Target, a bacterial EthD domain-containing protein: MLYGEPERPEEFDHYYDQTHVPLASKMRGLSRWTITKFEPAPDGTPPPYYYAAELYAETREALEEVLASDEGRAANADVEEFATGGAVYCFGPEVDVPVEGSSR

Starting binder, a nanobody (VHH): DVQLVESGGGLVQPGGSLRLSCAASGDVSSIGDAGWYRQAPGKQRELVATITSRGKANYADSVKGRFTISRDNAKNTVYLQMNSLRPEDTAVYYCNALISSGGPEYYNYWGQGTLVTVSS

Co-folded model of the target and the binder:
Amino acid sequence: MLYGEPERPEEFDHYYDQTHVPLASKMRGLSRWTITKFEPAPDGTPPPYYYAAELYAETREALEEVLASDEGRAANADVEEFATGGAVYCFGPEVDVPVEGSSR
Amino acid sequence: DVQLVESGGGLVQPGGSLRLSCAASGDVSSIGDAGWYRQAPGKQRELVATITSRGKANYADSVKGRFTISRDNAKNTVYLQMNSLRPEDTAVYYCNALISSGGPEYYNYWGQGTLVTVSS
């Protein structure tokens, strides 16, 4: 999921951390969940997306079933309460690219 | 522009049946997860049924055995067959779906609702 720049970033951050994360954490069947808050450009320009939430499951089917569960639908409905810059869903397999001498 | 349009609501006697339709119109390439919600006067919106892109359905306990969600991907339409209707099923019914317009992006859409009234 990619979130656009909200009208009030501090309210977004507070709601996301205090309300949305606890609610969405009730979803079952995820193997990993990560959140990235994008930083402004050096000139202060906002990023094209404000937050990214990456949700992982073993298969596309498993991910769709998590999102269609009672908990998944509750999390999706809650997005309207804080995502004033909009939200977009993208689906696809992640592929690890081998690298030398670096940590993840 | 993409829109979800519900139809099939109306007045029906207890024990009757209605079939709701939710058609996606506009620049629609595919529909992902979809669902039906309802809101009775003075109550919070509640989940009724969900369906995945592959057709796996889930139901609220209050409607299991009476309601059936289905989809026709060729027509970009989601259905709710409501049987053995009761007065407590009276509500405005909303559909909700993830929709793509040809790119990899899915956006969440809500319809405007269709009223179902069950009265003796």

The site has a helical part, with acidic E61, E64, E65, D70 and E80 alongside A68, R73 and N76, and a more hydrophobic strand and loop running from A87 to F91. Numbering is sequential along each chain, with no antibody scheme, and mutations are always in the binder. All structures and outcomes here are computed from models of the interface, not measured. Each variant is compared with the parent sequence, meaning the best design so far.

Take D33G/R54F. In CDR1, D33 sits near the like charge of target E64, while R54 in CDR2 forms a salt bridge with target E61. Flag on D33G/R54F: predicted affinity gain. G33 makes no steady contact, and F54 lies against target E61 and E64. Relief of repulsion and a ring covering the glutamates' aliphatic stems could each help. Both mutations are carried forward.

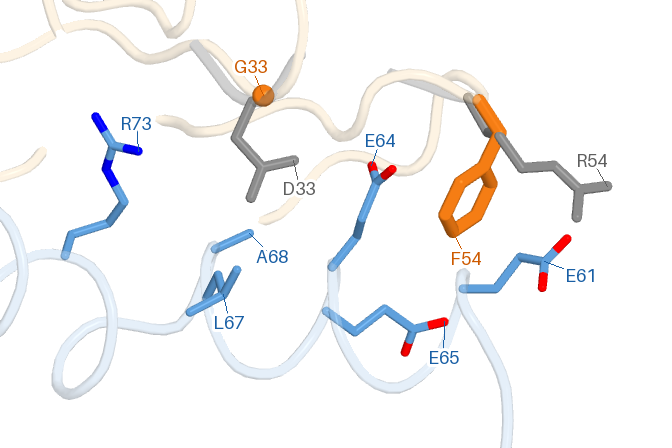
R54F and D33G near target E61, E64 and E65, with old side chains gray, new ones orange and target residues blue. These views use one predicted model apiece and draw its polar contacts as dashes; the discussion ignores those that don't recur across predictions.

In S53T/I99V, CDR2's S53 starts with backbone and side-chain hydrogen bonds to target E64, and CDR3's I99 has no steady contact. All told, this variant is predicted to bind more strongly. T53 keeps those bonds and adds packing on E64, plausibly through its methyl group, while F54 now reaches target E65. V99 still has no steady partner. Both join the parent sequence.

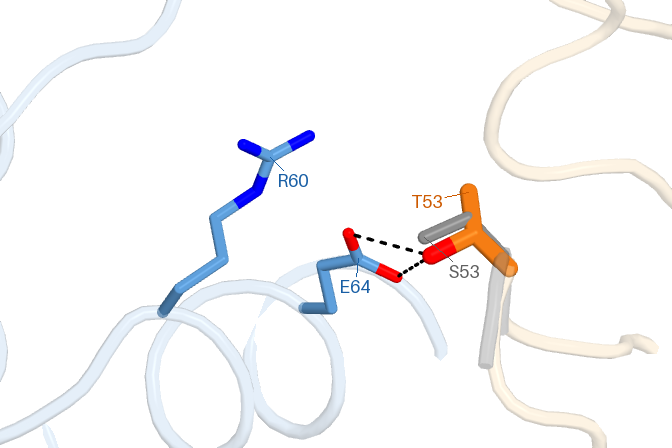
S53T beside target R60 and E64.

Y106S/Y107K replaces two CDR3 tyrosines. Y106 pairs backbone to backbone with target Y89 and rests against Y89 and F91, while Y107 covers target V88. The result is a far looser predicted binder, with no reliable pose. Small or charged side chains probably cover this hydrophobic patch poorly.

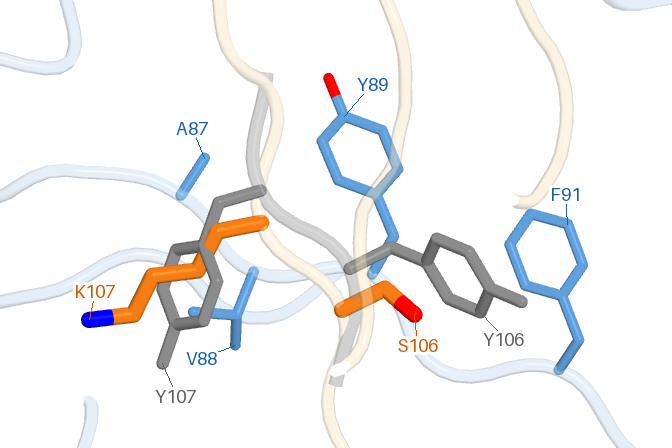
Y106S and Y107K at target V88, Y89 and F91.

G35F/T50L changes G35 in CDR1, which grazes target R73, and T50 in CDR2, which hydrogen-bonds to the target's A68 backbone and touches A68 and R73. In the modelled complex, this change sharply reduces affinity. The binder cannot be placed with confidence. Both replacements add bulk near R73 and leucine has no hydroxyl, so crowding or a lost bond may be responsible.

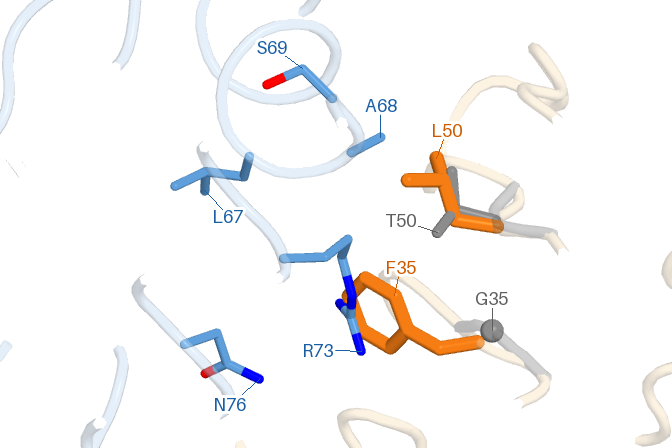
T50L and G35F overlaid on the parent's pose, near target A68 and R73.

N58E/Y106L alters CDR2's N58, in light contact with target A68 and S69, and Y106, the partner of target Y89 and F91. Predicted binding is much weaker than in the parent sequence. No dependable pose emerges. Leucine lacks the flat aromatic face, and E58 brings negative charge toward an already acidic surface, so either could hurt.

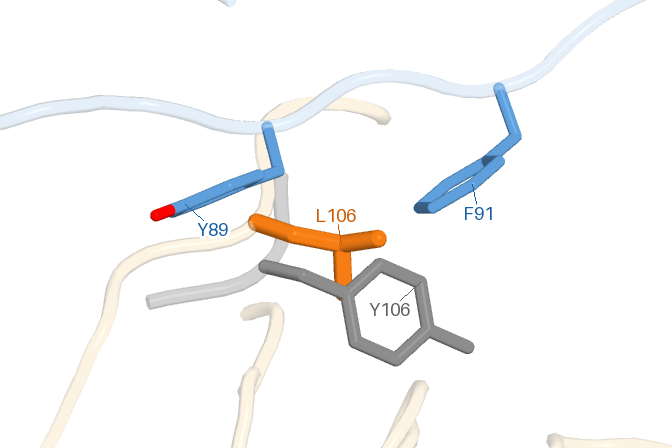
Y106L next to target Y89 and F91.

G33D/F54S restores aspartate where G33 brushes target R73, and removes the ring lying across target E61, E64 and E65. Under this variant, interaction is expected to be strongly disfavored. D33 again sits near E64, S54 has no steady contact, and T53 loses its backbone bond to E64. New contacts from binder Y37, N96 and W110 apparently cannot offset the repulsion and lost packing.

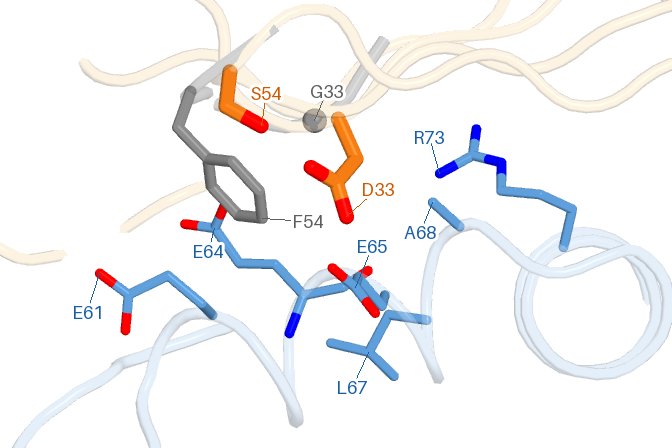
F54S and G33D near target E61, E64 and E65.

E105V/Y107V swaps two CDR3 residues that both rest on target V88. Flag on this pair: predicted affinity loss. V105 touches target V88 and C90, but V107 hardly reaches V88. Binder Y106 also stops packing on target Y89, and F54 on target E65. Valine may be too short to stand in for tyrosine at 107.

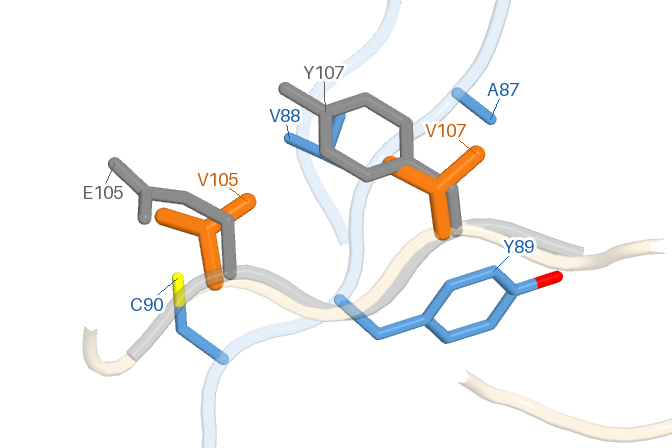
E105V and Y107V along target V88, Y89 and C90.

In G35K/L98F, the original glycine skims target R73, and CDR3's L98 sits against target Y89 and F91. All told, the variant is predicted to bind far more weakly. Its placement is uncertain. Lysine puts bulk and positive charge near R73, and phenylalanine may not fit the leucine's space.

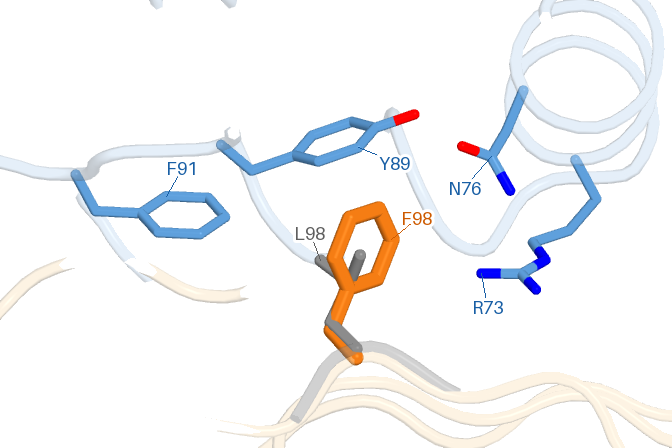
L98F overlaid on the parent's pose, among target R73, N76, Y89 and F91.

T53I/Y107T changes the threonine hydrogen-bonded to target E64 and the tyrosine covering target V88. The resulting binder is modelled as much looser than the parent sequence, without a trustworthy pose. Isoleucine cannot make a side-chain hydrogen bond, and threonine offers V88 less surface, so both ends of the interface may suffer.

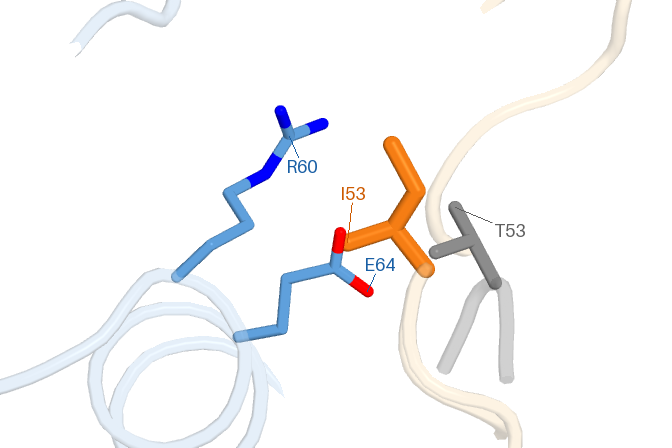
T53I overlaid on the parent's pose, beside target R60 and E64.

F54Y/L98M involves F54, lying over target E61, E64 and E65, and L98, against target Y89 and F91. For the computed complex, this is a strongly affinity-reducing change. Yet Y54 hydrogen-bonds to the E61 backbone and to E65 while packing on E61 and E64. M98 keeps the leucine's partners, and binder E105 reaches target C90. These contacts do not explain the loss.

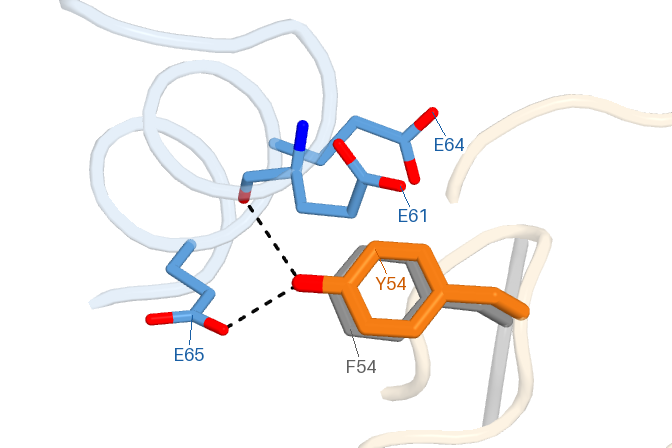
F54Y against target E61, E64 and E65.

Y106L/Y107R replaces the rings that meet target V88, Y89 and F91. In this variant, the predicted association is far weaker than in the parent sequence. The model finds no convincing arrangement. Leucine and arginine are both sizeable, which suggests that bulk alone does not substitute for the tyrosine pair.

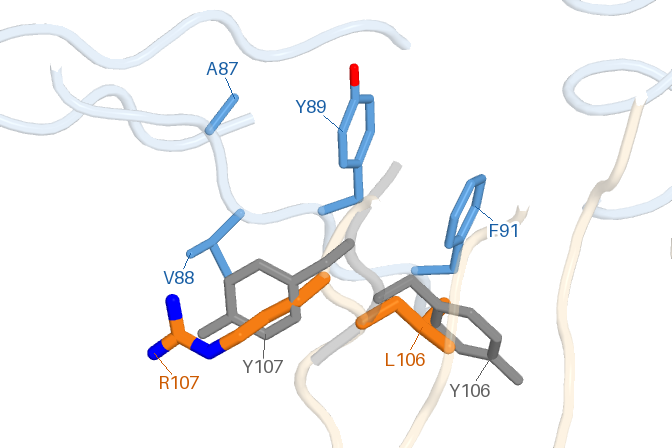
Y106L and Y107R facing target V88, Y89 and F91.

F54H/Y106D changes the ring on the target's E61, E64 and E65 and the ring on its Y89 and F91. Interaction is predicted to be heavily disfavored, and the binding mode is unresolved. Histidine is smaller and more polar than phenylalanine, and aspartate is probably costly to bury against aromatics.

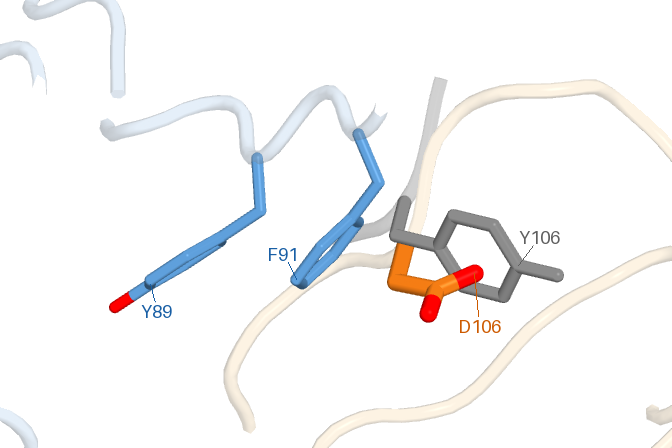
Y106D beside target Y89 and F91.

N96E/P104I alters two CDR3 residues: N96 hydrogen-bonds to target R73, and P104 just touches target Y89 and C90. Flag on N96E/P104I: large predicted affinity loss. No reliable pose shows whether glutamate pairs with R73. It may be too long for that spot, or losing proline may loosen the loop.

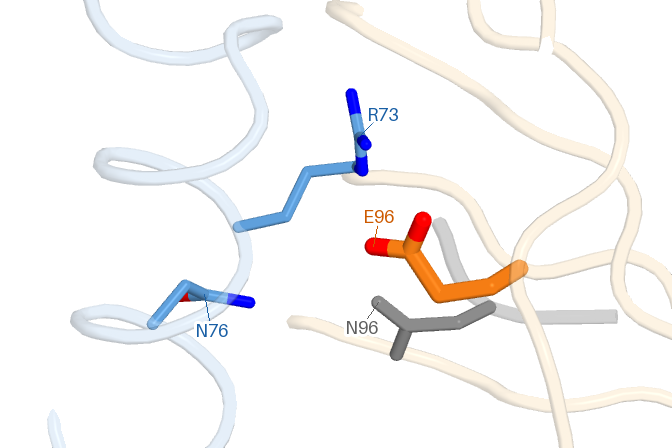
N96E near target R73 and N76.

With T52L/P104M, CDR2 loses a threonine resting on target E64, and CDR3 loses the proline at the edge of target Y89 and C90. All told, predicted binding is much weaker. The pose is again uncertain. Leucine could crowd the helix, though proline's rigidity may matter, since it is missing here and in the previous variant.

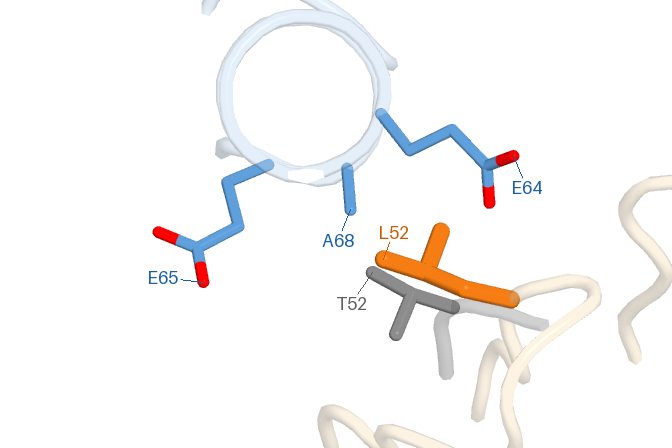
T52L near target E64, E65 and A68.

T50S/S101T trims T50, which bonds to the target's A68 backbone and touches A68 and R73, and enlarges CDR3's S101, which has no steady contact. The result is a far tighter predicted binder than the parent sequence. S50 keeps the threonine's contacts, and T101 has no steady partner. Hydrogen bonds appear from binder Y37 to the target's R73 backbone, N58 to target D70, and N96 to target N76. Dropping a methyl may let the helix settle closer, although T101 could contribute indirectly. Both mutations are carried forward.

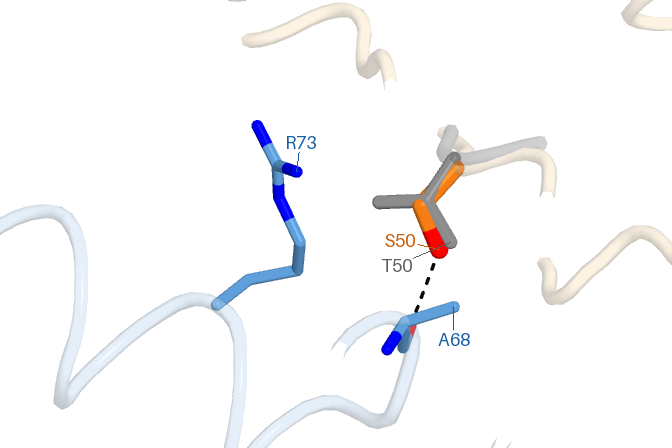
T50S next to target A68 and R73.

S50I/Y106A removes the hydroxyl bonded to the target's A68 backbone and the ring against its Y89 and F91. In the modelled complex, this change greatly reduces affinity and leaves no credible pose. It fits the earlier hints that 50 suits a small polar residue and 106 an aromatic one, without separating them.

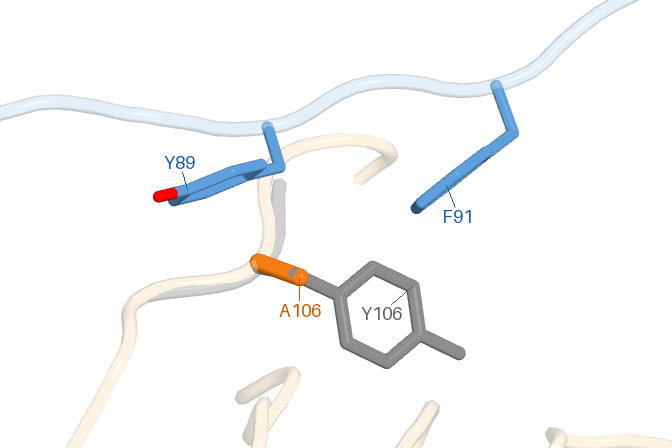
Y106A overlaid on the parent's pose, by target Y89 and F91.

E105I/N108I changes E105, resting on target V88, and N108, also in CDR3, which hydrogen-bonds to target N76. Predicted binding is far weaker than in the parent sequence. The binder has no well-defined position. Isoleucine cannot replace the amide's bond, and branching at 105 may strain the loop.

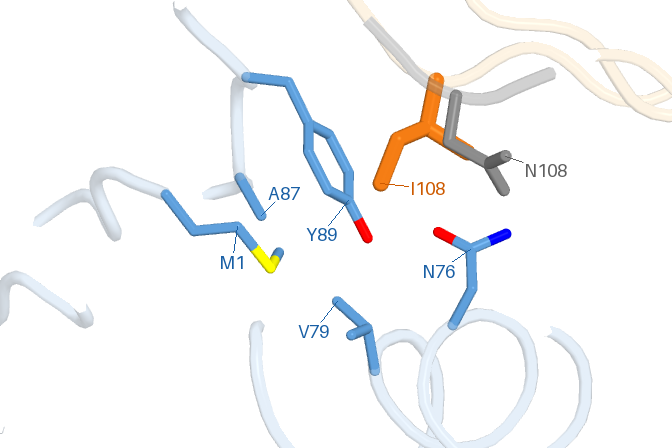
N108I near target N76, V79, A87 and Y89.

The best design overall is D33G/T50S/S53T/R54F/I99V/S101T, predicted to bind far more strongly than the start, with a confidently modelled interface.

Final sequence: DVQLVESGGGLVQPGGSLRLSCAASGDVSSIGGAGWYRQAPGKQRELVASITTFGKANYADSVKGRFTISRDNAKNTVYLQMNSLRPEDTAVYYCNALVSTGGPEYYNYWGQGTLVTVSS

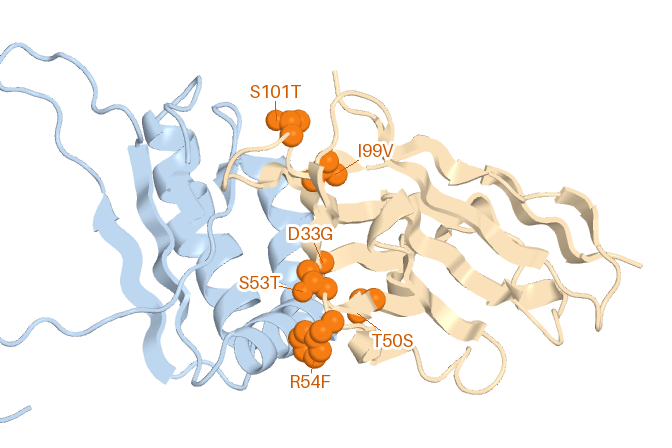
The final complex, with the target pale blue, the binder pale orange and side chains that differ from the start as orange spheres.

So what does this target want? Mutations always come in pairs here, so preferences at single positions are inferences. Against the target's acidic helix, the predictions favor uncharged glycine at binder position 33, threonine at 53 bonding to E64, and phenylalanine at 54 across E61, E64 and E65. Binder T52 adds packing, and K56 forms a salt bridge with target E65.

In the middle, they favor small G35 and S50, with polar binder residues Y37, N58, N96 and N108 supplying hydrogen bonds around target A68, D70, R73 and N76. Framework R45 pairs with target E80. On the target's V88 to F91 stretch, they favor keeping binder L98, Y106 and Y107, including the backbone pairing of Y106 with target Y89.

The predictions argue against negative charge near target E64, bulk at binder positions 35, 50 and 52, and replacing P104, either CDR3 tyrosine at the interface, or the hydrogen-bonding side chains at 53 and 108. Even a conservative pair that adds hydrogen bonds, such as F54Y/L98M, can lower predicted affinity.